Target: transcription factor E, HTH TFE/IIEalpha-type domain, from *Pyrobaculum aerophilum*: MKDVYLYIVEKSVAWEFDSPEYGRLARKVAEMLYERKEDLTDDRIAILLNISTAETRRILQYLMRLNLVGVKKRTTEDYRIEYTWYVDDEIIK

Binder, a nanobody, as it stands at the start: DVQLQESGGGLVQAGGSLRLSCAASGSISSFLLIGWWRQAPGKEREFVARILINGGISLADSVKGRFTISIDSAENTLALQMNRLKPEDTAVYYCFAFQNGPYWGQGTQVTVSS

Structure prediction before any mutation:
């Protein structure tokens, strides 16, 4: 189940960005989100994987369009909009 | 390479039903991902429902309980059964597949009148 999902993530991103390296990064992003069971911001994901926030955003936005990652929107206490990203059992099945 | 052709769109009153179909030129069971997206006027294209090659199904929250996605292997088609339609479901519906790259159909118009 997870292996097929991660393969799809890797191949779709590698194709979109014409980069096997971006495909492998996307696979790492998706796997980390699934294994941690934690909703994370793009900045936090970038820090944890030691990649740029720009790369992380490109990967996440593309995956969201294919419904390969989930996103939640929340309003912070100072009325800013914050987006957190996740991969759960429903996404990967 | 892969050609996708939607059919079944039309005008329907709110509360009604429509069944969309997407014919594929290649074996539908070989696609890594296949599904339906839609685009309303002035809005970005949005996810509706998809099936992964492992059989996993996901639907947008806005259509859960009303729409059903399925594959007819004998006809080599993807279907979207849309029940209890609302004016908010009005959009062009696109069939999408990913195999060795992305493939989009040309779309079929669904219009739900109040």
């Amino acid at each position: 189940m997870k292996d097929v999902y991660l393969y799809i993530v890797e191949k779709s991103v590698a194709w979109e960005f014409d980069s096997p390296e971006y495909g492998r990064l996307a696979r790492k992003v998706a796997e980390m989100l699934y294994e941690r069971k934690e909703d994370l911001t793009d900045d936090r994901i970038a820090i944890l994987l030691n990649i740029s926030t720009a790369e992380t955003r490109r990967i996440l936005q593309y995956l969201m369009r294919l419904n390969l990652v989930g996103v939640k929107k929340r309003t912070t206490e100072d009325y800013r909009i914050e987006y957190t990203w996740y991969v759960d059992d429903e996404i990967i099945k | 390479d892969v050609q996708l052709q939607e059919s079944g769109g039309g005008l329907v009153q709110a509360g009604g039903s429509l069944r969309l179909s997407c014919a594929a030129s290649g074996s539908i069971s070989s696609f890594l991902l296949i599904g339906w997206w839609r685009q309303a006027p002035g809005k970005e294209r949005e996810f509706v429902a998809r099936i992964l090659i492992n059989g996993g199904i996901s639907l947008a929250d806005s259509v859960k309980g009303r729409f059903t996605i399925s594959i007819d292997s004998a006809e080599n088609t993807l279907a979207l059964q849309m029940n209890r339609l609302k004016p908010e479901d009005t959009a062009v519906y696109y069939c999408f597949a990913f195999q060795n790259g992305p493939y989009w159909g040309q779309g079929t118009q669904v219009t739900v009148s109040s």

Both chains are numbered sequentially from their first residue, so the nanobody's numbers do not follow an antibody numbering scheme. Every structure here is a computed model, and every verdict on binding comes from a predicted interface score, not from a measurement.

## Phe98Gly

The Phe98Gly variant's predicted binding to the target falls far short of the parent's, the parent here being the starting design. Phe98 sits in CDR3, where its ring packs against the target's Lys11, Ser12 and Trp15. Glycine has no side chain to put there, and only a marginal touch on Trp15 remains. The binder's Lys64 also loses its salt bridge with the target's Glu90, while Leu32 and Trp37 pick up small contacts that do not make up the difference. The likely reason is the loss of a large aromatic surface. The parent keeps Phe98.

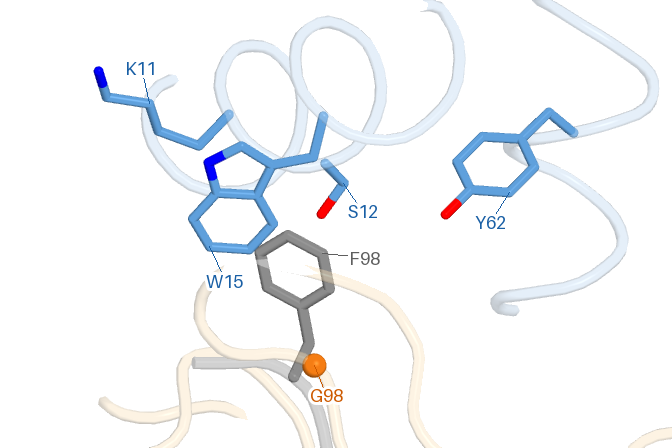
Phe98Gly in close-up, with the old side chain in gray, the new residue in orange and the target's Lys11, Ser12, Trp15 and Tyr62 in blue. Each close-up shows one of several predicted models, with close polar atoms joined by dashes; a bond that most other predictions lack is treated as absent in the text.

## Gly101Leu

The predicted affinity conferred by Gly101Leu trails that of the parent. Gly101 is also in CDR3 and makes only slight contact with the target's Trp15. Leucine packs against that tryptophan properly, so on contacts alone this mutation adds something. The contacts therefore don't explain the result. One possible inference is that a side chain this large is hard to accommodate here. Gly101 stays.

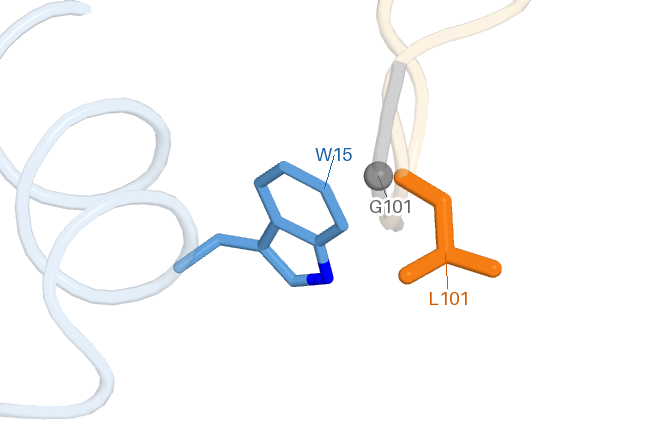
Gly101Leu in close-up beside the target's Trp15.

## Arg50Asn

In the Arg50Asn variant, recognition of the target is predicted to be much poorer than in the parent. Arg50, in CDR2, uses its side chain to hydrogen-bond to the target's backbone at two places, Asn67 and Ile91. With asparagine there, the model no longer settles on a trustworthy placement, so no replacement contacts can be read from it. Asparagine is polar too, but it is shorter and uncharged, and probably cannot stand in for arginine's long reach. The parent keeps Arg50.

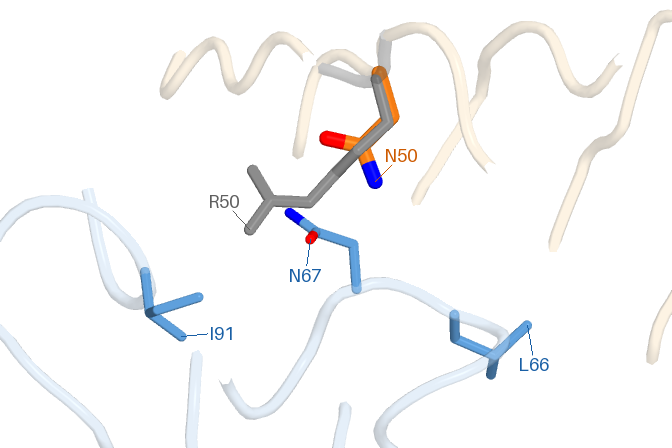
Arg50Asn laid onto the earlier design's pose, with the target's Leu66, Asn67 and Ile91.

## Gly56Lys and Ile57Leu

It is the pair Gly56Lys and Ile57Leu that is being evaluated, and the resulting binder is predicted to be looser than the parent. Both residues lie in CDR2, and both just graze the target's Lys93 beforehand. Lys56 gains real contacts: it packs on Ile92 and Lys93, and its side chain hydrogen-bonds to the backbone of Lys93. Leu57 shifts its faint contact to Glu90. More contact does not bring a better prediction here. Placing a positive charge beside the target's Lys93 may be part of the cost, but the two mutations are not separated. Neither is carried forward.

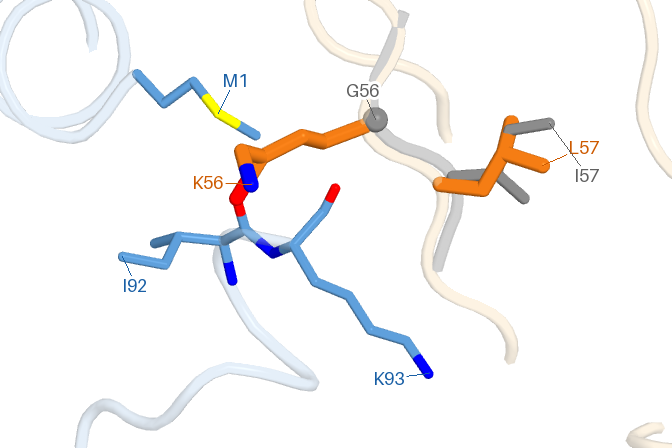
Gly56Lys and Ile57Leu in close-up, with the target's Met1, Ile92 and Lys93.

## Pro102Met

Honestly, the Pro102Met mutant looks like a large step backward in the predictions. Pro102, in CDR3, packs on the target's Trp15, the same residue that Phe98 covers. Methionine is also hydrophobic, so greasiness alone cannot be the issue, yet the model loses confidence in where the residue sits. A longer side chain may simply fit poorly at this spot. Pro102 remains in the parent.

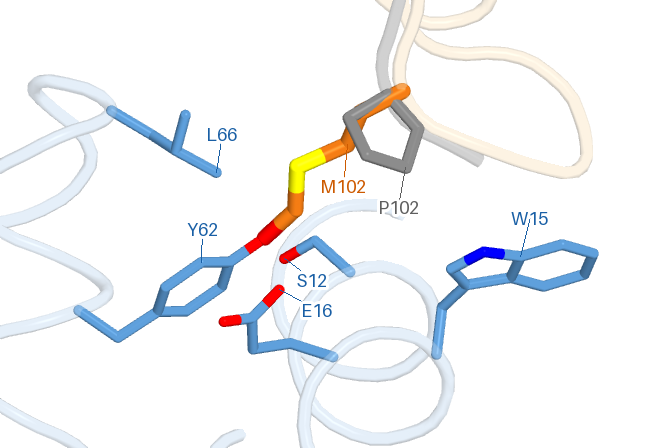
Pro102Met in close-up, with the target's Ser12, Trp15, Glu16, Tyr62 and Leu66.

## Asn54Asp and Pro102Ala

Taken on its own, the variant with Asn54Asp and Pro102Ala may well bind the target more tightly than the parent, according to the prediction. In CDR2, Asn54 packs on the target's Val4. Asp54 keeps that contact and adds a salt bridge with the target's Lys2. In CDR3, Ala102 still packs on Trp15 despite being smaller than proline. The new pairing of opposite charges is a plausible source of the gain, but the mutations arrive together and the credit cannot be assigned. Both are carried forward, so the parent now has Asp54 and Ala102.

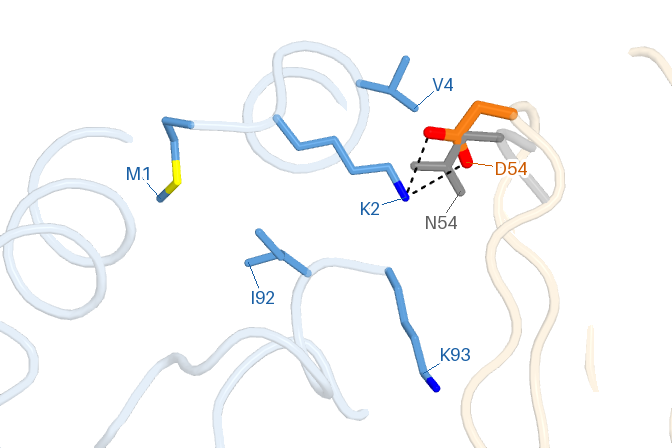
Asn54Asp in close-up, with the target's Met1, Lys2, Val4, Ile92 and Lys93.

## Leu32Ile and Gly56Arg

The predicted binding of the Leu32Ile, Gly56Arg variant is far weaker than the new parent's. Leu32, in CDR1, packs on the target's Tyr7 and Ile8, while Gly56 lightly brushes Lys2 and Lys93. In the mutant neither residue has a reliable modelled position. Arginine brings positive charge towards two target lysines, which is a reasonable suspect, but the change at Leu32 could matter just as much. The parent keeps Leu32 and Gly56.

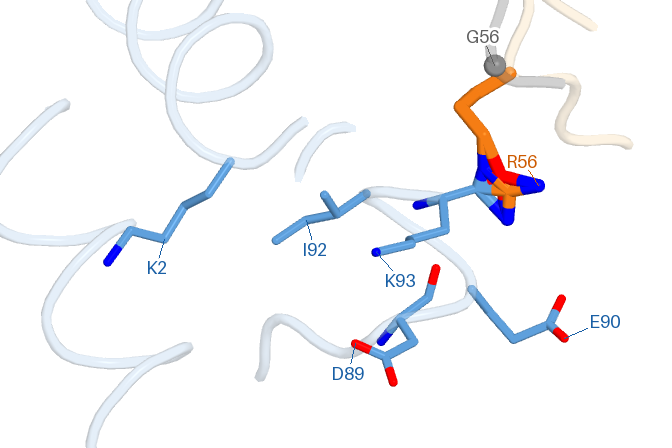
Gly56Arg in close-up, with the target's Lys2, Asp89, Glu90, Ile92 and Lys93.

## Arg50Gly and Leu52Met

The predicted affinity conferred by Arg50Gly and Leu52Met trails that of the parent by a wide margin. Arg50 holds the backbone of the target's Asn67 and Ile91 through its side chain, and Leu52, its CDR2 neighbour, packs on Ile8. Glycine removes the first side chain altogether, and methionine keeps the second hydrophobic. The model commits to no clear pose for either. Losing arginine's hydrogen bonds probably hurts, as the asparagine mutant also suggests, though Leu52Met cannot be cleared of blame. Both parent residues stay.

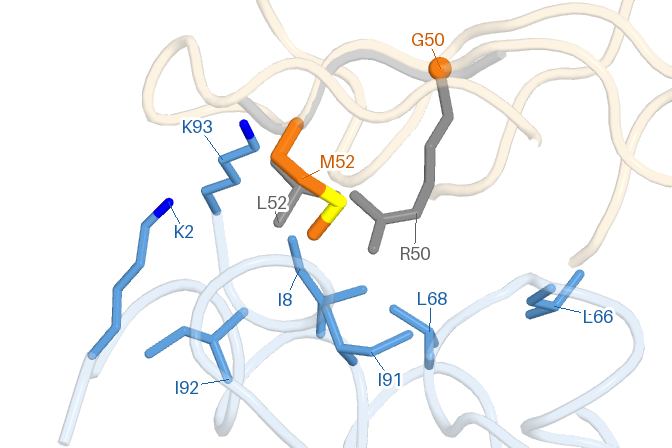
Arg50Gly and Leu52Met laid onto the earlier design's pose, with target residues including Ile8, Leu66, Ile91 and Lys93.

## Ser58Asp and Ala102Tyr

In the variant carrying Ser58Asp and Ala102Tyr, recognition of the target is predicted to be much poorer than in the parent. Ser58, in CDR2, hydrogen-bonds to the target's Asn67, and Ala102 packs on Trp15. Afterwards, neither position can be placed with confidence. Tyrosine offers an aromatic ring to a tryptophan, which sounds attractive, but like methionine before it, it is much bulkier than alanine or proline. That may count against it, although the added charge at position 58 is an equally open explanation. The parent keeps Ser58 and Ala102.

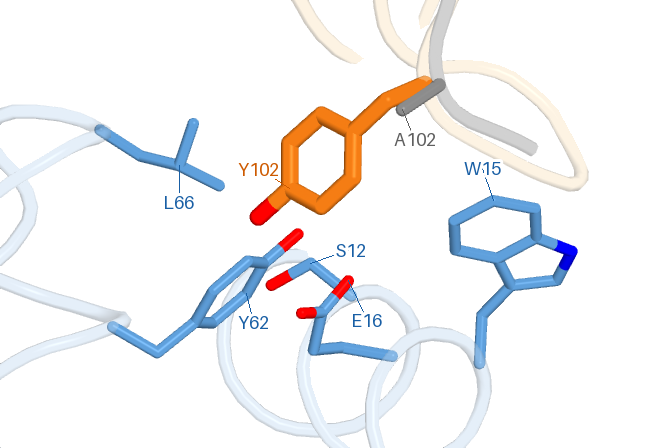
Ala102Tyr laid onto the earlier design's pose, with the target's Ser12, Trp15, Glu16, Tyr62 and Leu66.

## Leu33Met and Arg50Gln

It is Leu33Met with Arg50Gln that is being evaluated, and the resulting binder is predicted to be a far looser one than the parent. Leu33, in CDR1, packs on the target's Leu68, and Arg50 makes its familiar side-chain hydrogen bonds to the backbone of Asn67 and Ile91. The model gives no dependable position for either replacement. Glutamine is longer than asparagine but still shorter than arginine and uncharged, so the same inference holds: position 50 seems to need arginine's reach or charge. What Leu33Met contributes is unknown. Neither mutation is kept.

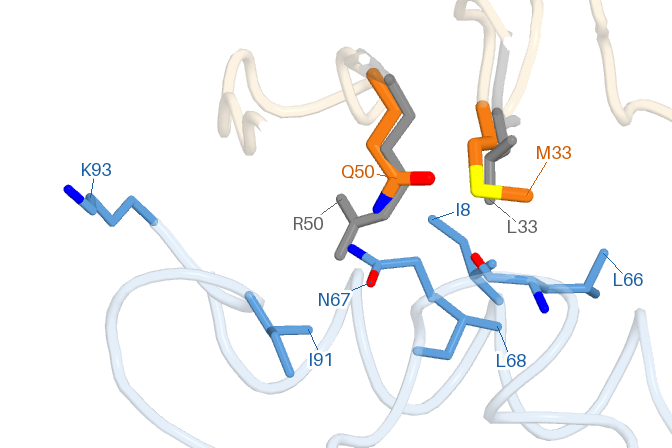
Leu33Met and Arg50Gln in close-up, with target residues including Ile8, Asn67, Leu68 and Ile91.

## Ile53Arg and Asp54Ser

Honestly, the Ile53Arg, Asp54Ser mutant looks like a big step backward in the predictions. In the parent, Ile53 barely reaches the target's Val4, while Asp54 packs on Val4 and forms the salt bridge with Lys2. Arg53 finds no lasting contact. Ser54 still packs on Val4 and gains a side-chain hydrogen bond to the backbone of Lys93, but the salt bridge is gone. Swapping an acid for a neutral residue near target lysines plausibly costs affinity, though Ile53Arg may share the blame. Ile53 and Asp54 stay.

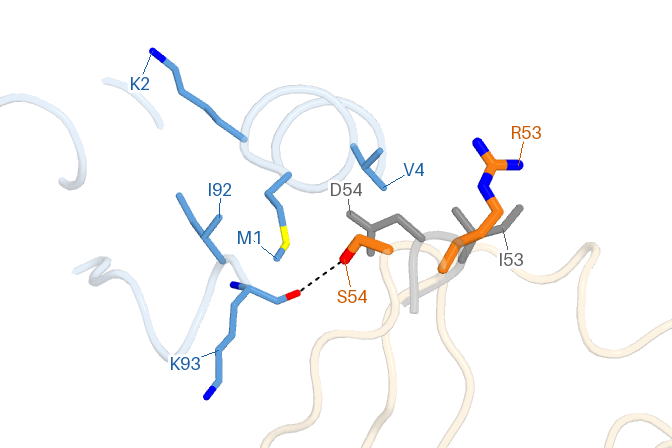
Ile53Arg and Asp54Ser in close-up, with the target's Met1, Lys2, Val4, Ile92 and Lys93.

## Gly101Ala

Taken alone, the Gly101Ala variant may well bind the target about as tightly as the parent, by prediction. Ala101 packs on the target's Trp15, where glycine only skims it, and the binder's Leu33 picks up a contact with Ile8. These additions bring no visible benefit. Compared with the leucine mutant, the result suggests that a small side chain is tolerated here even if it isn't useful. With nothing gained, the parent keeps Gly101.

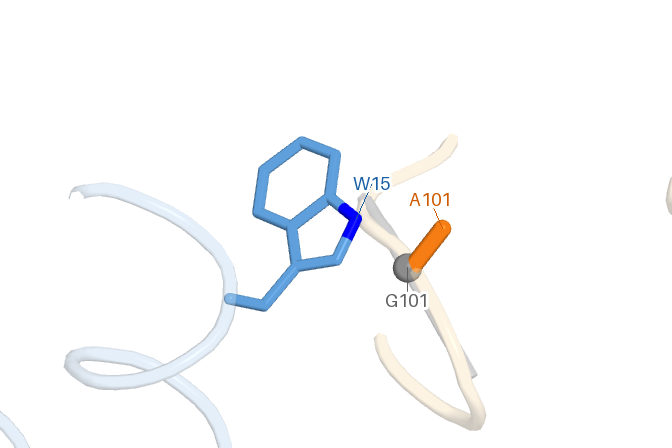
Gly101Ala in close-up beside the target's Trp15.

## Phe98His and Asn100Tyr

The predicted binding of the Phe98His, Asn100Tyr variant is far below the parent's. His98 keeps only Ser12 out of the three target residues that Phe98 covers. Tyr100 partly fills in, packing on Lys11 and Trp15 and hydrogen-bonding to Tyr7, where Asn100 has only a light touch on Trp15. Meanwhile Ala102 loses its contact with Trp15. Histidine is smaller and more polar than phenylalanine, which probably makes it a poor substitute against this surface, and the new tyrosine does not rescue the design. Phe98 and Asn100 are retained.

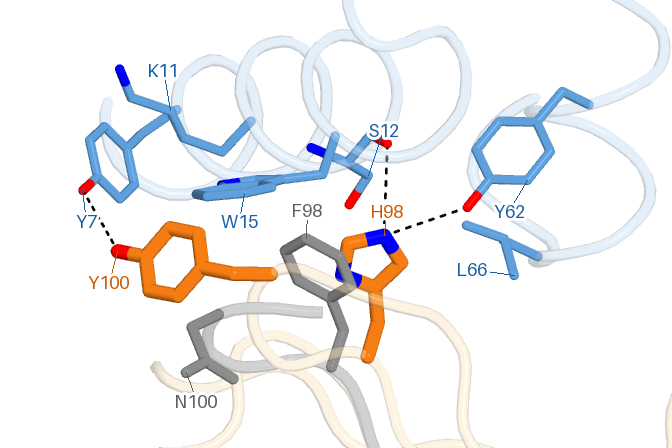
Phe98His and Asn100Tyr in close-up, with target residues including Tyr7, Lys11, Ser12 and Trp15.

## Leu52Glu

The predicted affinity conferred by Leu52Glu trails that of the parent by a large margin. Leu52 packs on the target's Ile8, one hydrophobic side chain against another. Glutamate puts a negative charge in that position, and the model can no longer place the residue convincingly. The simplest inference is that a charged group is a poor partner for isoleucine. Leu52 stays in the parent.

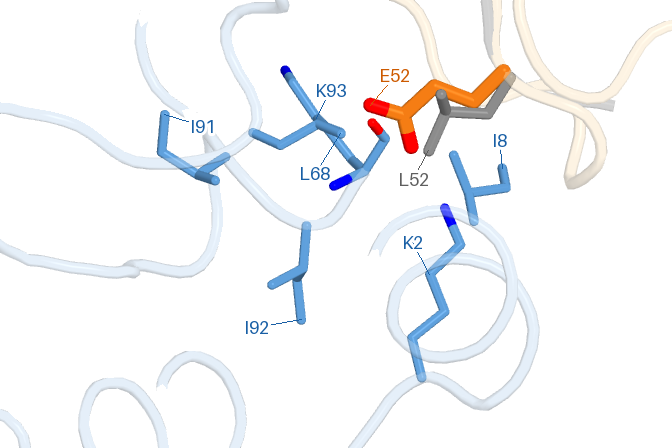
Leu52Glu laid onto the earlier design's pose, with target residues including Lys2, Ile8, Leu68, Ile92 and Lys93.

## Leu33Ile and Leu52Lys

In the variant combining Leu33Ile and Leu52Lys, recognition of the target is predicted to be poorer than in the parent. Ile33 holds on to Leu68 and also packs on Ile8. Lys52 still packs on Ile8, and its side chain hydrogen-bonds to the backbone of Ile92. Against that, Ser58 loses its hydrogen bond to Asn67. A charge at position 52 again goes with a weaker prediction, which fits the hydrophobic character of Ile8, but the pair leaves each mutation's share unclear. Neither is carried forward.

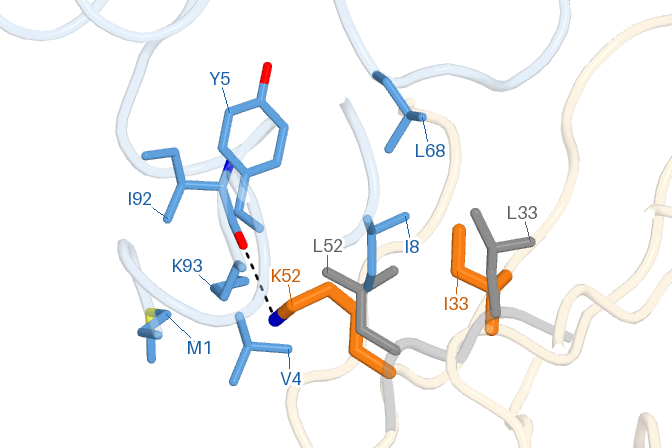
Leu33Ile and Leu52Lys in close-up, with target residues including Tyr5, Ile8, Leu68 and Ile92.

## Ile57Ser

It is Ile57Ser that is being evaluated, and the resulting binder is predicted to be about as tight as the parent. Ile57 only grazes the target's Glu90 and Lys93, and Ser57 keeps a faint touch on Lys93. Exchanging a greasy side chain for a small polar one changes little, probably because so little contact depends on it. The parent keeps Ile57.

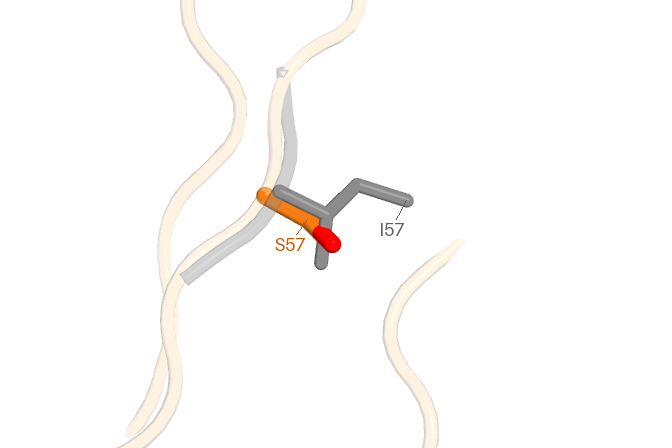
Ile57Ser in close-up, with no target residue near enough to be drawn.

## Ile53Asp and Gly101Arg

Honestly, the Ile53Asp, Gly101Arg mutant looks like a major step backward in the predictions. Ile53 has slight contact with the target's Val4, and Gly101 has slight contact with Trp15. Once both carry charged side chains, the model finds no convincing position for either. Arginine is far larger than the alanine tolerated at position 101, and aspartate is a doubtful neighbour for valine, but which mutation does the damage remains open. The parent is unchanged.

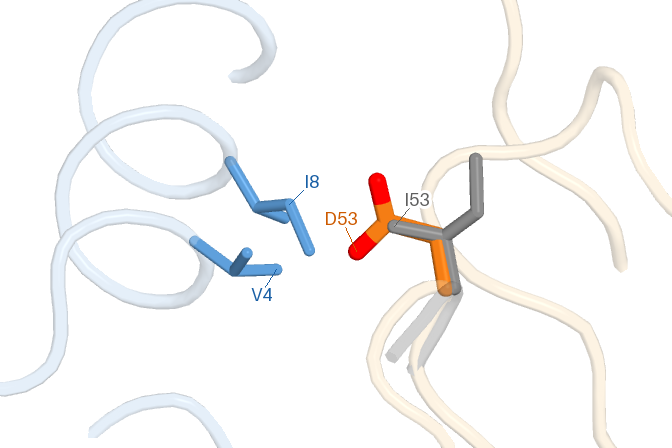
Ile53Asp laid onto the earlier design's pose, with the target's Val4 and Ile8.

## Leu32Met

Taken alone, the Leu32Met variant may well bind the target far less tightly than the parent, the prediction suggests. Yet Met32 packs on the same two target residues as Leu32 does, Tyr7 and Ile8, and is hydrophobic as well. The listed contacts don't explain so large a drop. All that can be said is that position 32 looks sensitive even to a modest change of shape. Leu32 stays.

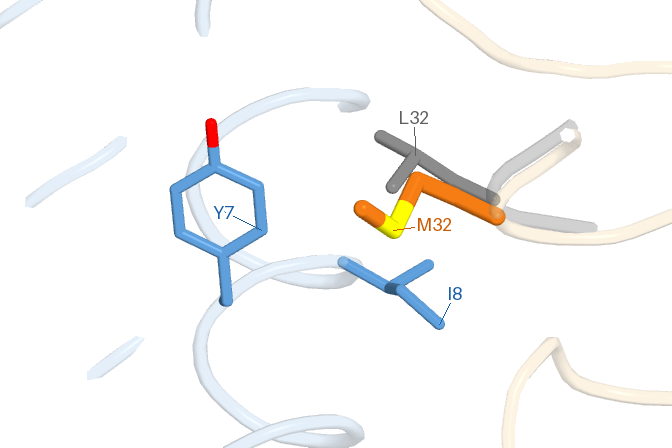
Leu32Met in close-up, with the target's Tyr7 and Ile8.

## Leu52Phe

The Leu52Phe variant's predicted binding to the target outperforms the parent's. Leu52 packs on Ile8 alone, whereas Phe52 spreads across Tyr5, Ile8, Leu68, Ile92 and Lys93. There are trades: Arg50 gives up its hydrogen bond to the backbone of Asn67, and Ser58 switches its hydrogen bond from Asn67 to Glu90. The broader hydrophobic contact of a large aromatic ring likely outweighs them. Phe52 is carried forward.

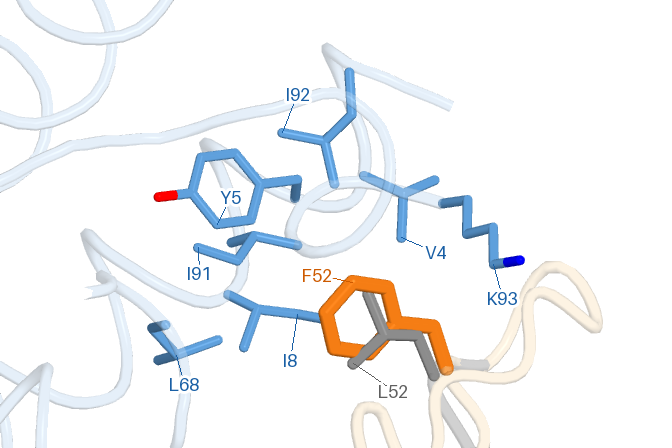
Leu52Phe in close-up, with target residues including Tyr5, Ile8, Leu68, Ile92 and Lys93.

## The final design

The best design overall is this last one, which combines Leu52Phe, Asn54Asp and Pro102Ala. It is predicted to bind far better than the starting design, and its modelled interface is a confident one: DVQLQESGGGLVQAGGSLRLSCAASGSISSFLLIGWWRQAPGKEREFVARIFIDGGISLADSVKGRFTISIDSAENTLALQMNRLKPEDTAVYYCFAFQNGAYWGQGTQVTVSS

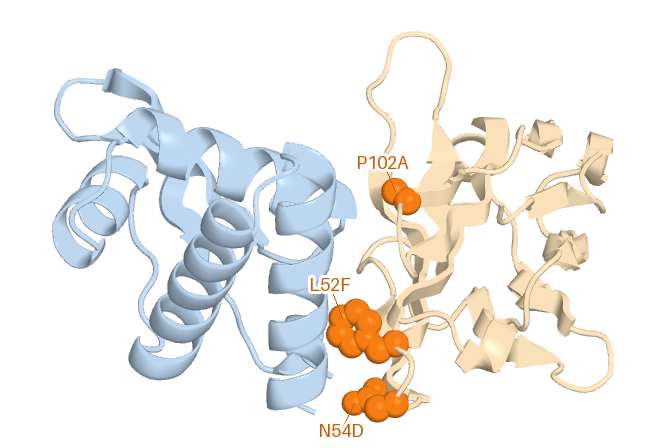
The whole final complex, with the target in pale blue, the binder in pale orange and the side chains that differ from the start as orange spheres.

## What this target wants from a binder

The predictions favor hydrophobic side chains over the target's Tyr5, Ile8, Leu68 and Ile92. At binder position 52, phenylalanine does best and a charge fares badly, most clearly with glutamate. Position 32 favors leucine; methionine alone is costly there even though its contacts look the same.

Around Lys11, Ser12 and Trp15, the predictions favor a full aromatic ring at position 98. Glycine is much worse, and so is histidine when paired with Asn100Tyr. Next to it, small is safer: alanine works at 102 as part of an improved pair, while methionine there is strongly disfavored. Position 101 accepts glycine or alanine but not leucine.

Position 50 calls for arginine, whose side chain reaches the target's backbone, at Ile91 and Lys93 in the final model. Every shorter, uncharged replacement comes with a large predicted loss, although only asparagine is tested by itself.

An acid at position 54 suits the neighbourhood of the target's Lys2 and Lys93, with some doubt: its gain comes alongside Pro102Ala, and the final model keeps its packing on Val4 but not the salt bridge with Lys2. Extra positive charge at position 56 is best avoided, though it is only ever tried in pairs. Position 57 matters little, at least when isoleucine becomes serine.

Trp37, Phe47, Lys64 and Phe96 also contact the target in the final model, but none is ever mutated, so their importance is untested. The broader lesson is that added contacts are not enough. Several mutants gain them and are still predicted to bind worse, so the size and charge of a side chain have to suit its place.